Q: The target is a VOC domain-containing protein from Andropogoneae, or possibly one domain of it: MASGGLKPRLGYIIMYTSDVEKAASFYDAAFGYTVRRLDESRKWAELESGATTIAFTPLHQRETDARSGEVQLPDSAAAERGALEVCFAYEDVDAAYRRAVENGAVPVSAPEEKPWGQKSGFVRDMDGNVVRIASYVRE

The starting antibody Fv, numbered sequentially along each chain, is: VH: QVQLVQSGSELKKPGASVKVSCKASEYTQSLLLVNWVKQAPGQGFEWMGWILTEFDLTTYAQGFTGRFVFSLDTSVSTAYLQISSLKAEDTATYYCANQKDFIIDYWGQGTTVTVSS VL: DVVMTQTPPSLPVNPGEPASISCRSSQSSLSSARLTSLHWYLQKPGQSPQLLIYKVSNKASGVPDRFSGSGSGTDFTLKISWVEAEDVGVYFCSQMYMTVATFGGGTKLEIK

A model of the two together, with the target as the first chain:
């Protein structure tokens, strides 16, 4: 038994999506996360995303919806976005942004150098989630 | 809100070229995703593709990957559609249209290009 | 490729009568997430298109209450509860999947 058994890890970022297989394939093509696995039910996919696993699950699930309410995708026409943001960091932000858009990500704002030494741009994924494409913050 | 003002209508002979301009009324440093749409006389709309400002990235729909070139001059907030080697089937009204996220929300007034001998 | 099929192609109506226009996407069994990309436009005679309804059922600014949109999956409907003379024109549905747009063939609404 390891000491510090109450110390957490951020294990998963779970993305609710209209289509698990398409979302996983899209994230692979657009952002460069290869698919780690798709389970036999085809209702769970995991990406190779390092220490924290990005995973996909269906948007509508009877038990989950009853427990915690139905998931609402952001309404881009009303300028909605979720309160939670994922940021994918790259050494070459312009190349990453270009790859994302070439593979179907919807441009929101182009990469721009920020005063704190980060280059950041924004796209929406196939479910309307806003994703930041950025450099690492400089020391 | 964005207003798009296009250049005037053009009469051309087959084999010539045309360059349609689309000027945005508001300067923006952020993304200006300009779509181009063809409407042949008495027909519906054909999506031609788009150009993304400040990133020099374009996408062309199938059928518009040769003689059609989108370009941009950010200094005057103007997008361009150039059609080379004009054919009679290019006779149409060409629209530029702004895209915000998943919606094409504002259209230019259209530029009619007529190709006849 | 997505194909948007509109019916009817021509719709003559008397003033004050209701009108209904259908739009069908070739991609059957699509999830509700794609609803955010289905829009309706009106091109009045001699004018450029204008947005009427966005994301299936939301009226654009300045659009009269007699216009409404509905639908789900692959089947969508634009309704005019009573037609007025200024409603004459060609109505188009459009689907935007990511950065790719597709348009329906149009429905010409005319006053009888």
């Amino acid at each position: 038994m390891a000491s510090g058994g109450l110390k957490p890890r951020l294990g998963y970022i779970i993305m609710y999506t209209s289509d698990v297989e398409k979302a996983a394939s899209f994230y692979d093509a657009a952002f460069g996360y290869t698919v780690r696995r798709l389970d036999e039910s085809r209702k769970w996919a995991e990406l190779e995303s390092g220490a924290t696993t990005i995973a996909f699950t269906p948007l509508h699930q009877r038990e989950t919806d009853a427990r915690s309410g139905e998931v609402q995708l952001p309404d881009s026409a009303a300028a909605e976005r979720g309160a939670l943001e994922v940021c994918f960091a790259y050494e070459d932000v312009d190349a990453a942004y270009r790859r994302a858009v070439e593979n179907g990500a919807v441009p929101v704002s182009a990469p721009e150098e920020k005063p704190w030494g980060q280059k950041s741009g924004f796209v929406r994924d196939m479910d309307g989630n806003v994703v930041r494409i950025a450099s690492y913050v400089r020391e | 809100q964005v207003q798009l003002v296009q250049s005037g209508s053009e009469l051309k002979k087959p084999g010539a070229s045309v360059k349609v301009s689309c000027k945005a009324s508001e300067y923006t440093q952020s993304l200006l995703l300009v779509n181009w749409v063809k409407q042949a006389p008495g027909q519906g709309f054909e999506w031609m593709g788009w150009i993304l400002t400040e990133f020099d990235l374009t996408t062309y729909a199938q059928g518009f990957t040769g003689r059609f070139v989108f370009s941009l001059d950010t200094s005057v907030s103007t997008a361009y559609l150039q059609i080379s080697s004009l054919k009679a089937e290019d006779t149409a009204t060409y629209y530029c249209a702004n895209q915000k996220d998943f919606i094409i929300d504002y259209w230019g007034q259209g530029t009619t290009v007529t190709v006849s001998s | 490729d997505v194909v948007m099929t509109q019916t009817p192609p021509s719709l003559p109506v008397n003033p004050g009568e209701p009108a209904s226009i259908s739009c069908r996407s070739s991609q059957s069994s699509l999830s509700s997430a794609r609803l955010t990309s289905l829009h309706w436009y009106l091109q009045k005679p001699g004018q450029s298109p204008q947005l009427l309804i966005y994301k299936v059922s939301n009226k654009a600014s300045g659009v009269p209450d007699r216009f409404s949109g509905s639908g789900s999956g692959t089947d969508f409907t634009l309704k005019i509860s009573w037609v007025e003379a200024e409603d004459v024109g060609v109505y188009f549905c459009s689907q935007m999947y990511m950065t790719v747009a597709t348009f329906g063939g149009g429905t010409k609404l005319e006053i009888k």

A: All structures and binding effects here are computed predictions, not measurements.

Q: What does heavy L52→E + heavy F55→P do?

A: The predicted effect is strongly negative, leaving no reliable pose. In CDR-H2, heavy L52 originally rests on target P107, and heavy F55 on target D94, Y97, R98 and P111. Burying a charge or constraining the loop with proline could each be responsible. The starting design remains the incumbent.

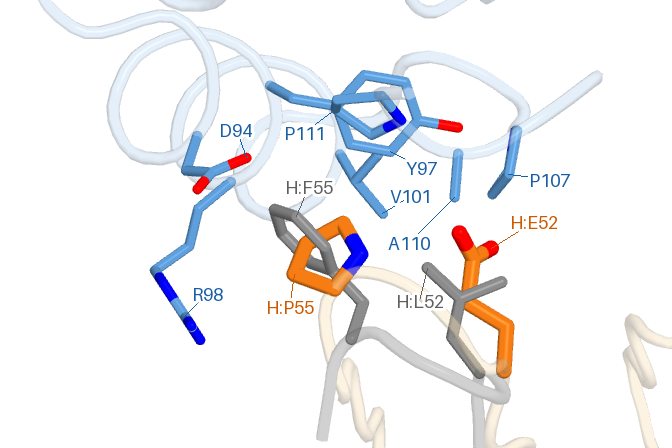
Heavy L52→E + heavy F55→P overlaid on the earlier pose near target Y97, R98 and P107, with old side chains gray, new ones orange and target residues blue. Throughout, dashed lines are the polar contacts of just the one model drawn; some don't hold up in repeat predictions, and the text doesn't count them.

Q: And heavy L32→I + light S32→G?

A: This pair is computed to be favorable and becomes the incumbent. Heavy L32 in CDR-H1 has no consistent contact, whereas isoleucine packs against target P107. Light G32 gives up only the serine's grazing contacts with target L59 and H60. The added nonpolar packing is a plausible cause, though neither edit is tested alone.

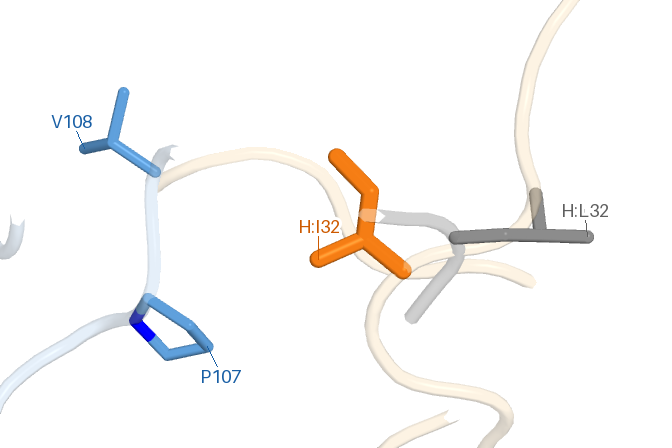
Heavy L32→I beside target P107 and V108.

Q: What comes of heavy W50→R + heavy L52→I?

A: It is computed to be highly unfavorable, and the complex cannot be placed with confidence. In the incumbent, both CDR-H2 residues lie against target V101, and heavy L52 also meets target P107. Arginine probably suits this nonpolar patch poorly, and isoleucine's different branching may disturb the fit too.

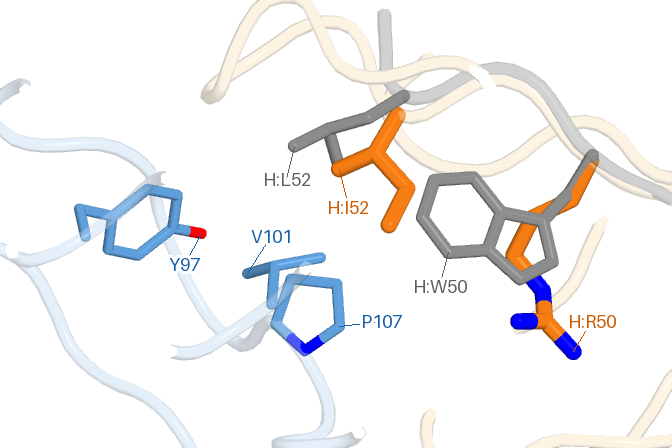
Heavy W50→R + heavy L52→I overlaid on the earlier pose near target Y97, V101 and P107.

Q: How about heavy I32→Y + heavy W50→M?

A: The predicted effect is large and negative, again without a dependable pose. Tyrosine may be too bulky where heavy I32 meets target P107, while methionine lacks the broad ring that heavy W50 sets against target V101. The incumbent stays.

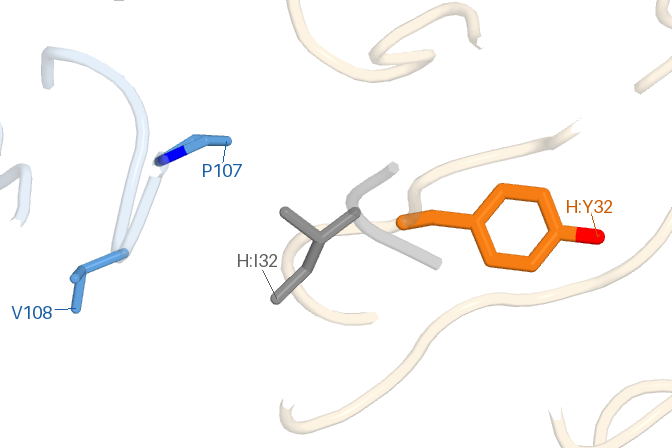
Heavy I32→Y beside target P107 and V108.

Q: What happens with heavy F55→L + light A33→Y?

A: The step is computed to be unfavorable and is dropped. Heavy F55 spans target D94, Y97, R98, A110 and P111, but leucine retains only Y97. In CDR-L1, light Y33 packs on target M126 and D127, where alanine only brushes L73 and D127, and light K55 loses its packing on target D75. The losses appear to outweigh the gain.

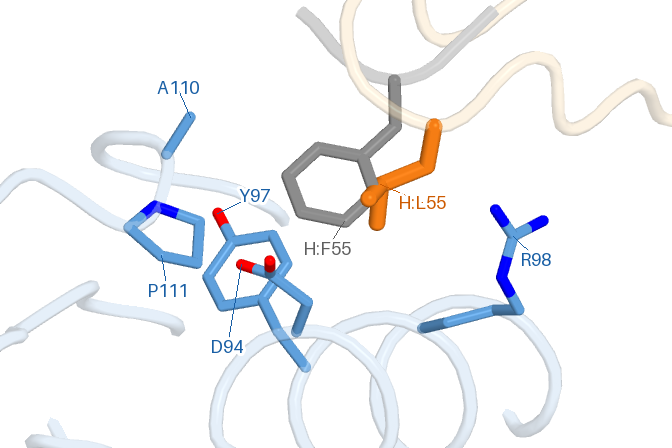
Heavy F55→L among target D94, Y97, R98, A110 and P111.

Q: And heavy E54→Y + light R34→G?

A: The predicted effect is positive, and both edits join the incumbent. Heavy E54 in CDR-H2 touches only target A110. Tyrosine packs on target D94, A110 and P111 and hydrogen bonds to D94, which a second carboxylate would tend to repel. Light G34 in CDR-L1 removes a positive charge near target K22 and just grazes target M126. Either edit could help. Elsewhere, heavy I32 gains target V108, while heavy F55 loses packing on target P111 and light K55 on target D75.

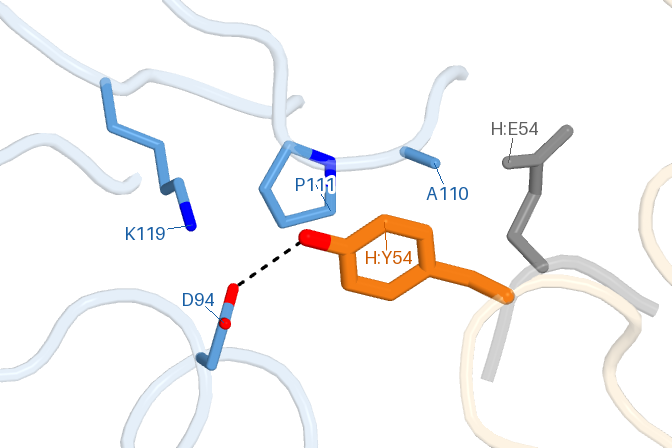
Heavy E54→Y near target D94, A110, P111 and K119.

Q: What does heavy D101→L + heavy F102→K do?

A: Its predicted effect is sharply negative, with no trustworthy pose. In the incumbent's CDR-H3, heavy D101 forms a salt bridge with target R124, and heavy F102 lies against target V106, R124 and G128. The pair removes both the acid and the ring and puts a positive charge near that arginine, which likely explains the result.

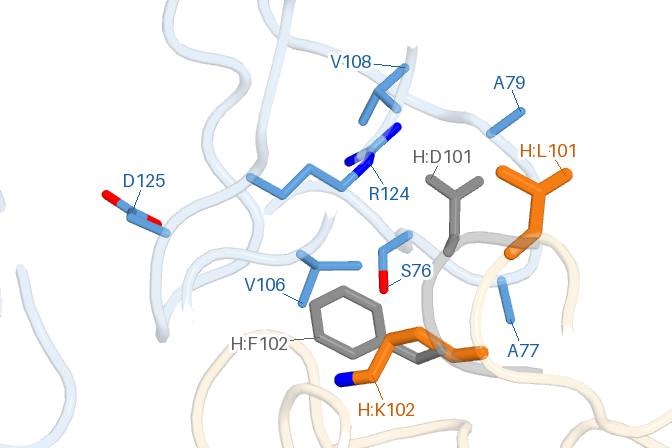
Heavy D101→L + heavy F102→K near target V106, R124 and D125.

Q: What about heavy F102→Y + light M98→Q?

A: This is computed to be unfavorable, so the incumbent stands. Heavy Y102 keeps target V106 and R124, loses G128 and hydrogen bonds to the backbone of target D125. Light M98 in CDR-L3 reaches target F26, G104, V106, D125 and M126, whereas glutamine keeps only G104. Heavy I32 also loses target V108. A polar amide seems a poor substitute for methionine on that largely hydrophobic patch.

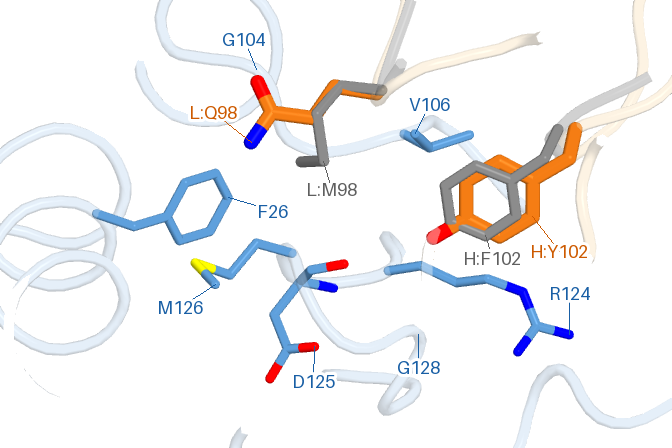
Heavy F102→Y + light M98→Q near target F26, V106, R124 and M126.

Q: How does heavy I32→S + light K55→E fare?

A: The predicted effect is negative, and neither is kept. Serine loses the packing of heavy I32 on target P107 and V108. In CDR-L2, light E55 gains a hydrogen bond to target S76, but the lysine's salt bridge with target D75 gives way to two neighboring negative charges. Both changes could be costly.

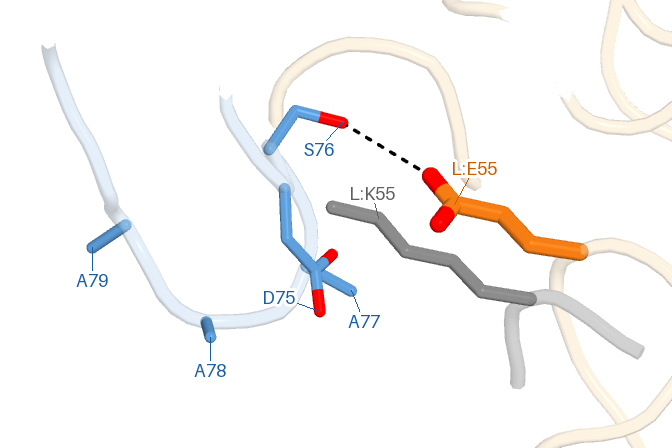
Light K55→E beside target D75 and S76.

Q: And heavy L52→G + light A33→I?

A: The pair is computed to be very unfavorable, yielding no credible pose. Glycine removes the side chain that heavy L52 presses against target V101 and P107. Light A33 only skims target M126, D127 and G128, and isoleucine might crowd that loop. The incumbent is unchanged.

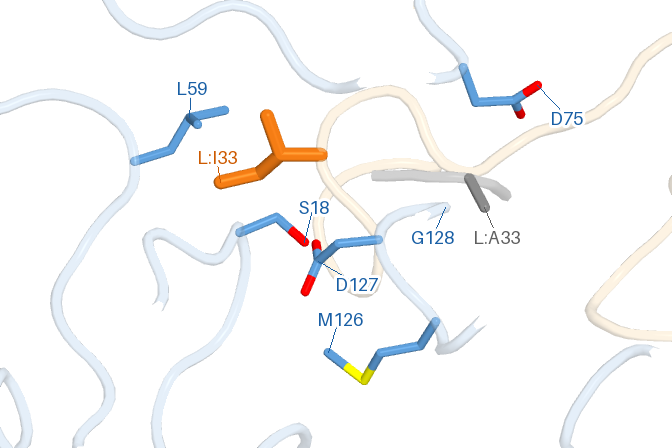
Light A33→I overlaid on the earlier pose near target M126, D127 and G128.

Q: What comes of heavy F55→D + heavy F102→Y?

A: It is computed to be favorable, giving a new incumbent. Heavy D55 gives up the ring's packing on target D94 and Y97 but stays against target R98, adding a salt bridge and a backbone hydrogen bond there. Heavy Y54 picks up target Y97, perhaps making the lost ring dispensable. Heavy Y102 holds target V106 and R124 but loses G128. Since this tyrosine appears in both a gain and a loss, its partners may decide those outcomes: the new charge pair here, the lost light M98 earlier.

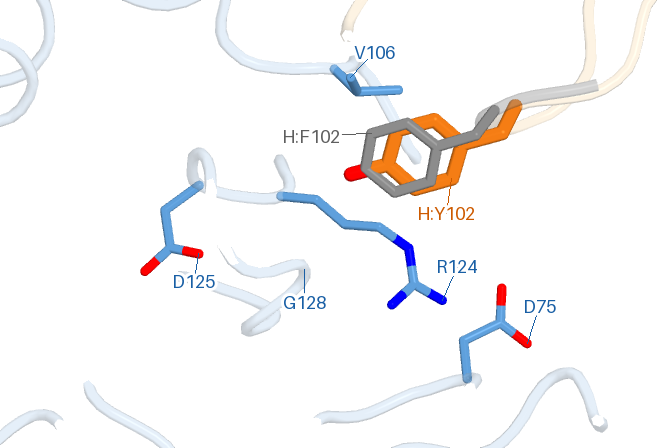
Heavy F102→Y near target V106, R124, D125 and G128.

Q: What does light L35→I + light K59→R do?

A: The predicted effect is about neutral, and the incumbent stays. Either side chain at light 35 in CDR-L1 packs on target G128, and neither at light 59 in CDR-L2 makes a lasting contact.

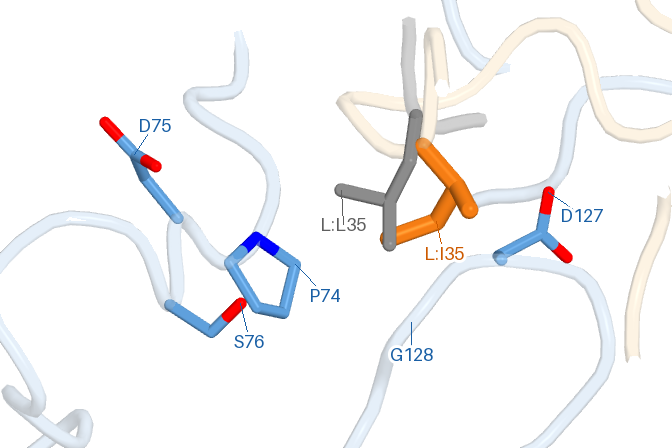
Light L35→I near target D127 and G128.

Q: How about heavy L57→F + light N58→D?

A: This step is computed to be unfavorable and is discarded. Heavy L57 in CDR-H2 sits against target R98, V101 and E102, while phenylalanine loses V101, suggesting that the flat ring fits this helix less well. Light 58 in CDR-L2 has no regular contact either way, though the added charge could still matter.

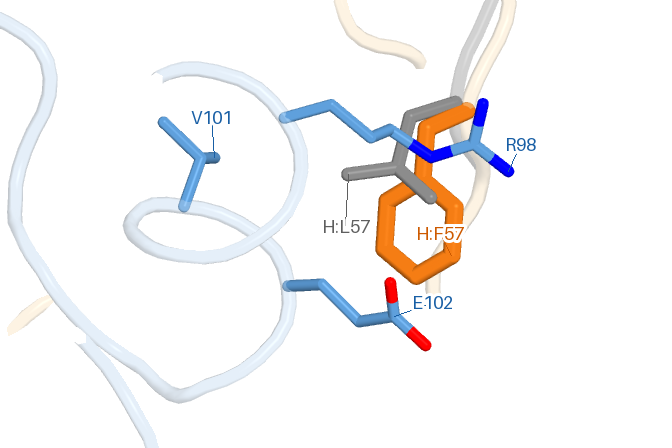
Heavy L57→F beside target R98, V101 and E102.

Q: And light S31→L + light A33→S?

A: The pair is computed to make little difference and is not adopted. Light L31 in CDR-L1 loses a faint contact with target S18. Light S33 trades the alanine's backbone hydrogen bond with target M126 for glancing contacts with target S18, L73, M126 and D127, so that bond seems to count for little.

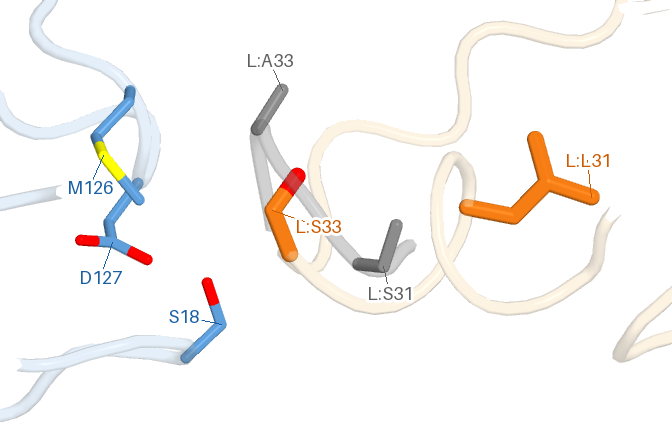
Light S31→L + light A33→S near target S18, M126 and D127.

Q: Which design is best overall?

A: The incumbent carrying heavy L32→I + heavy E54→Y + heavy F55→D + heavy F102→Y + light S32→G + light R34→G. Its interface is confidently modelled, and its predicted binding is far better than the starting design's.

Its sequence is: VH: QVQLVQSGSELKKPGASVKVSCKASEYTQSLILVNWVKQAPGQGFEWMGWILTYDDLTTYAQGFTGRFVFSLDTSVSTAYLQISSLKAEDTATYYCANQKDYIIDYWGQGTTVTVSS VL: DVVMTQTPPSLPVNPGEPASISCRSSQSSLSGAGLTSLHWYLQKPGQSPQLLIYKVSNKASGVPDRFSGSGSGTDFTLKISWVEAEDVGVYFCSQMYMTVATFGGGTKLEIK

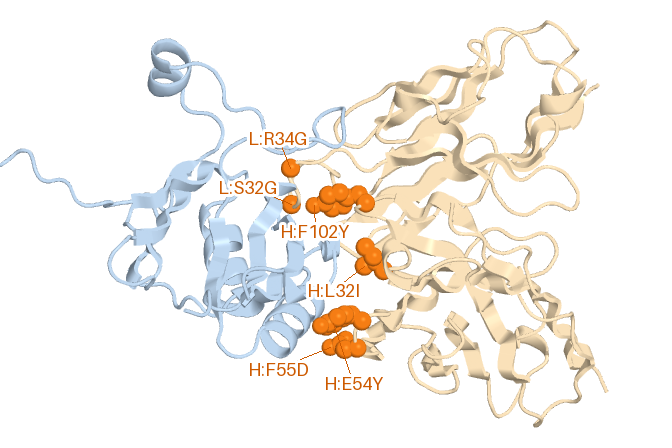
The whole final complex, with the target pale blue, the binder pale orange and side chains that differ from the start as orange spheres.

Q: What does this target want from a binder?

A: With the caution that every edit comes paired, the predictions favor nonpolar packing flanked by matched charges. Heavy I32, L33, W50, L52 and L57 cover the patch around target V101 and P107. Light M98 meets target F26 and M126, and an aromatic ring at heavy 102 lies on target V106 and R124. Heavy Y54 combines packing with hydrogen bonds to target D94 and K119. The salt bridges join heavy D55 to target R98, heavy D101 to target R124, and light K55 to target D75.

The predictions disfavor pairs that replace heavy W50 or L52, shrink or enlarge heavy I32, put a ring at heavy 57, or make light 98 polar. They also argue against like charges near target K22, D75 and R124, and favor keeping light 33 small.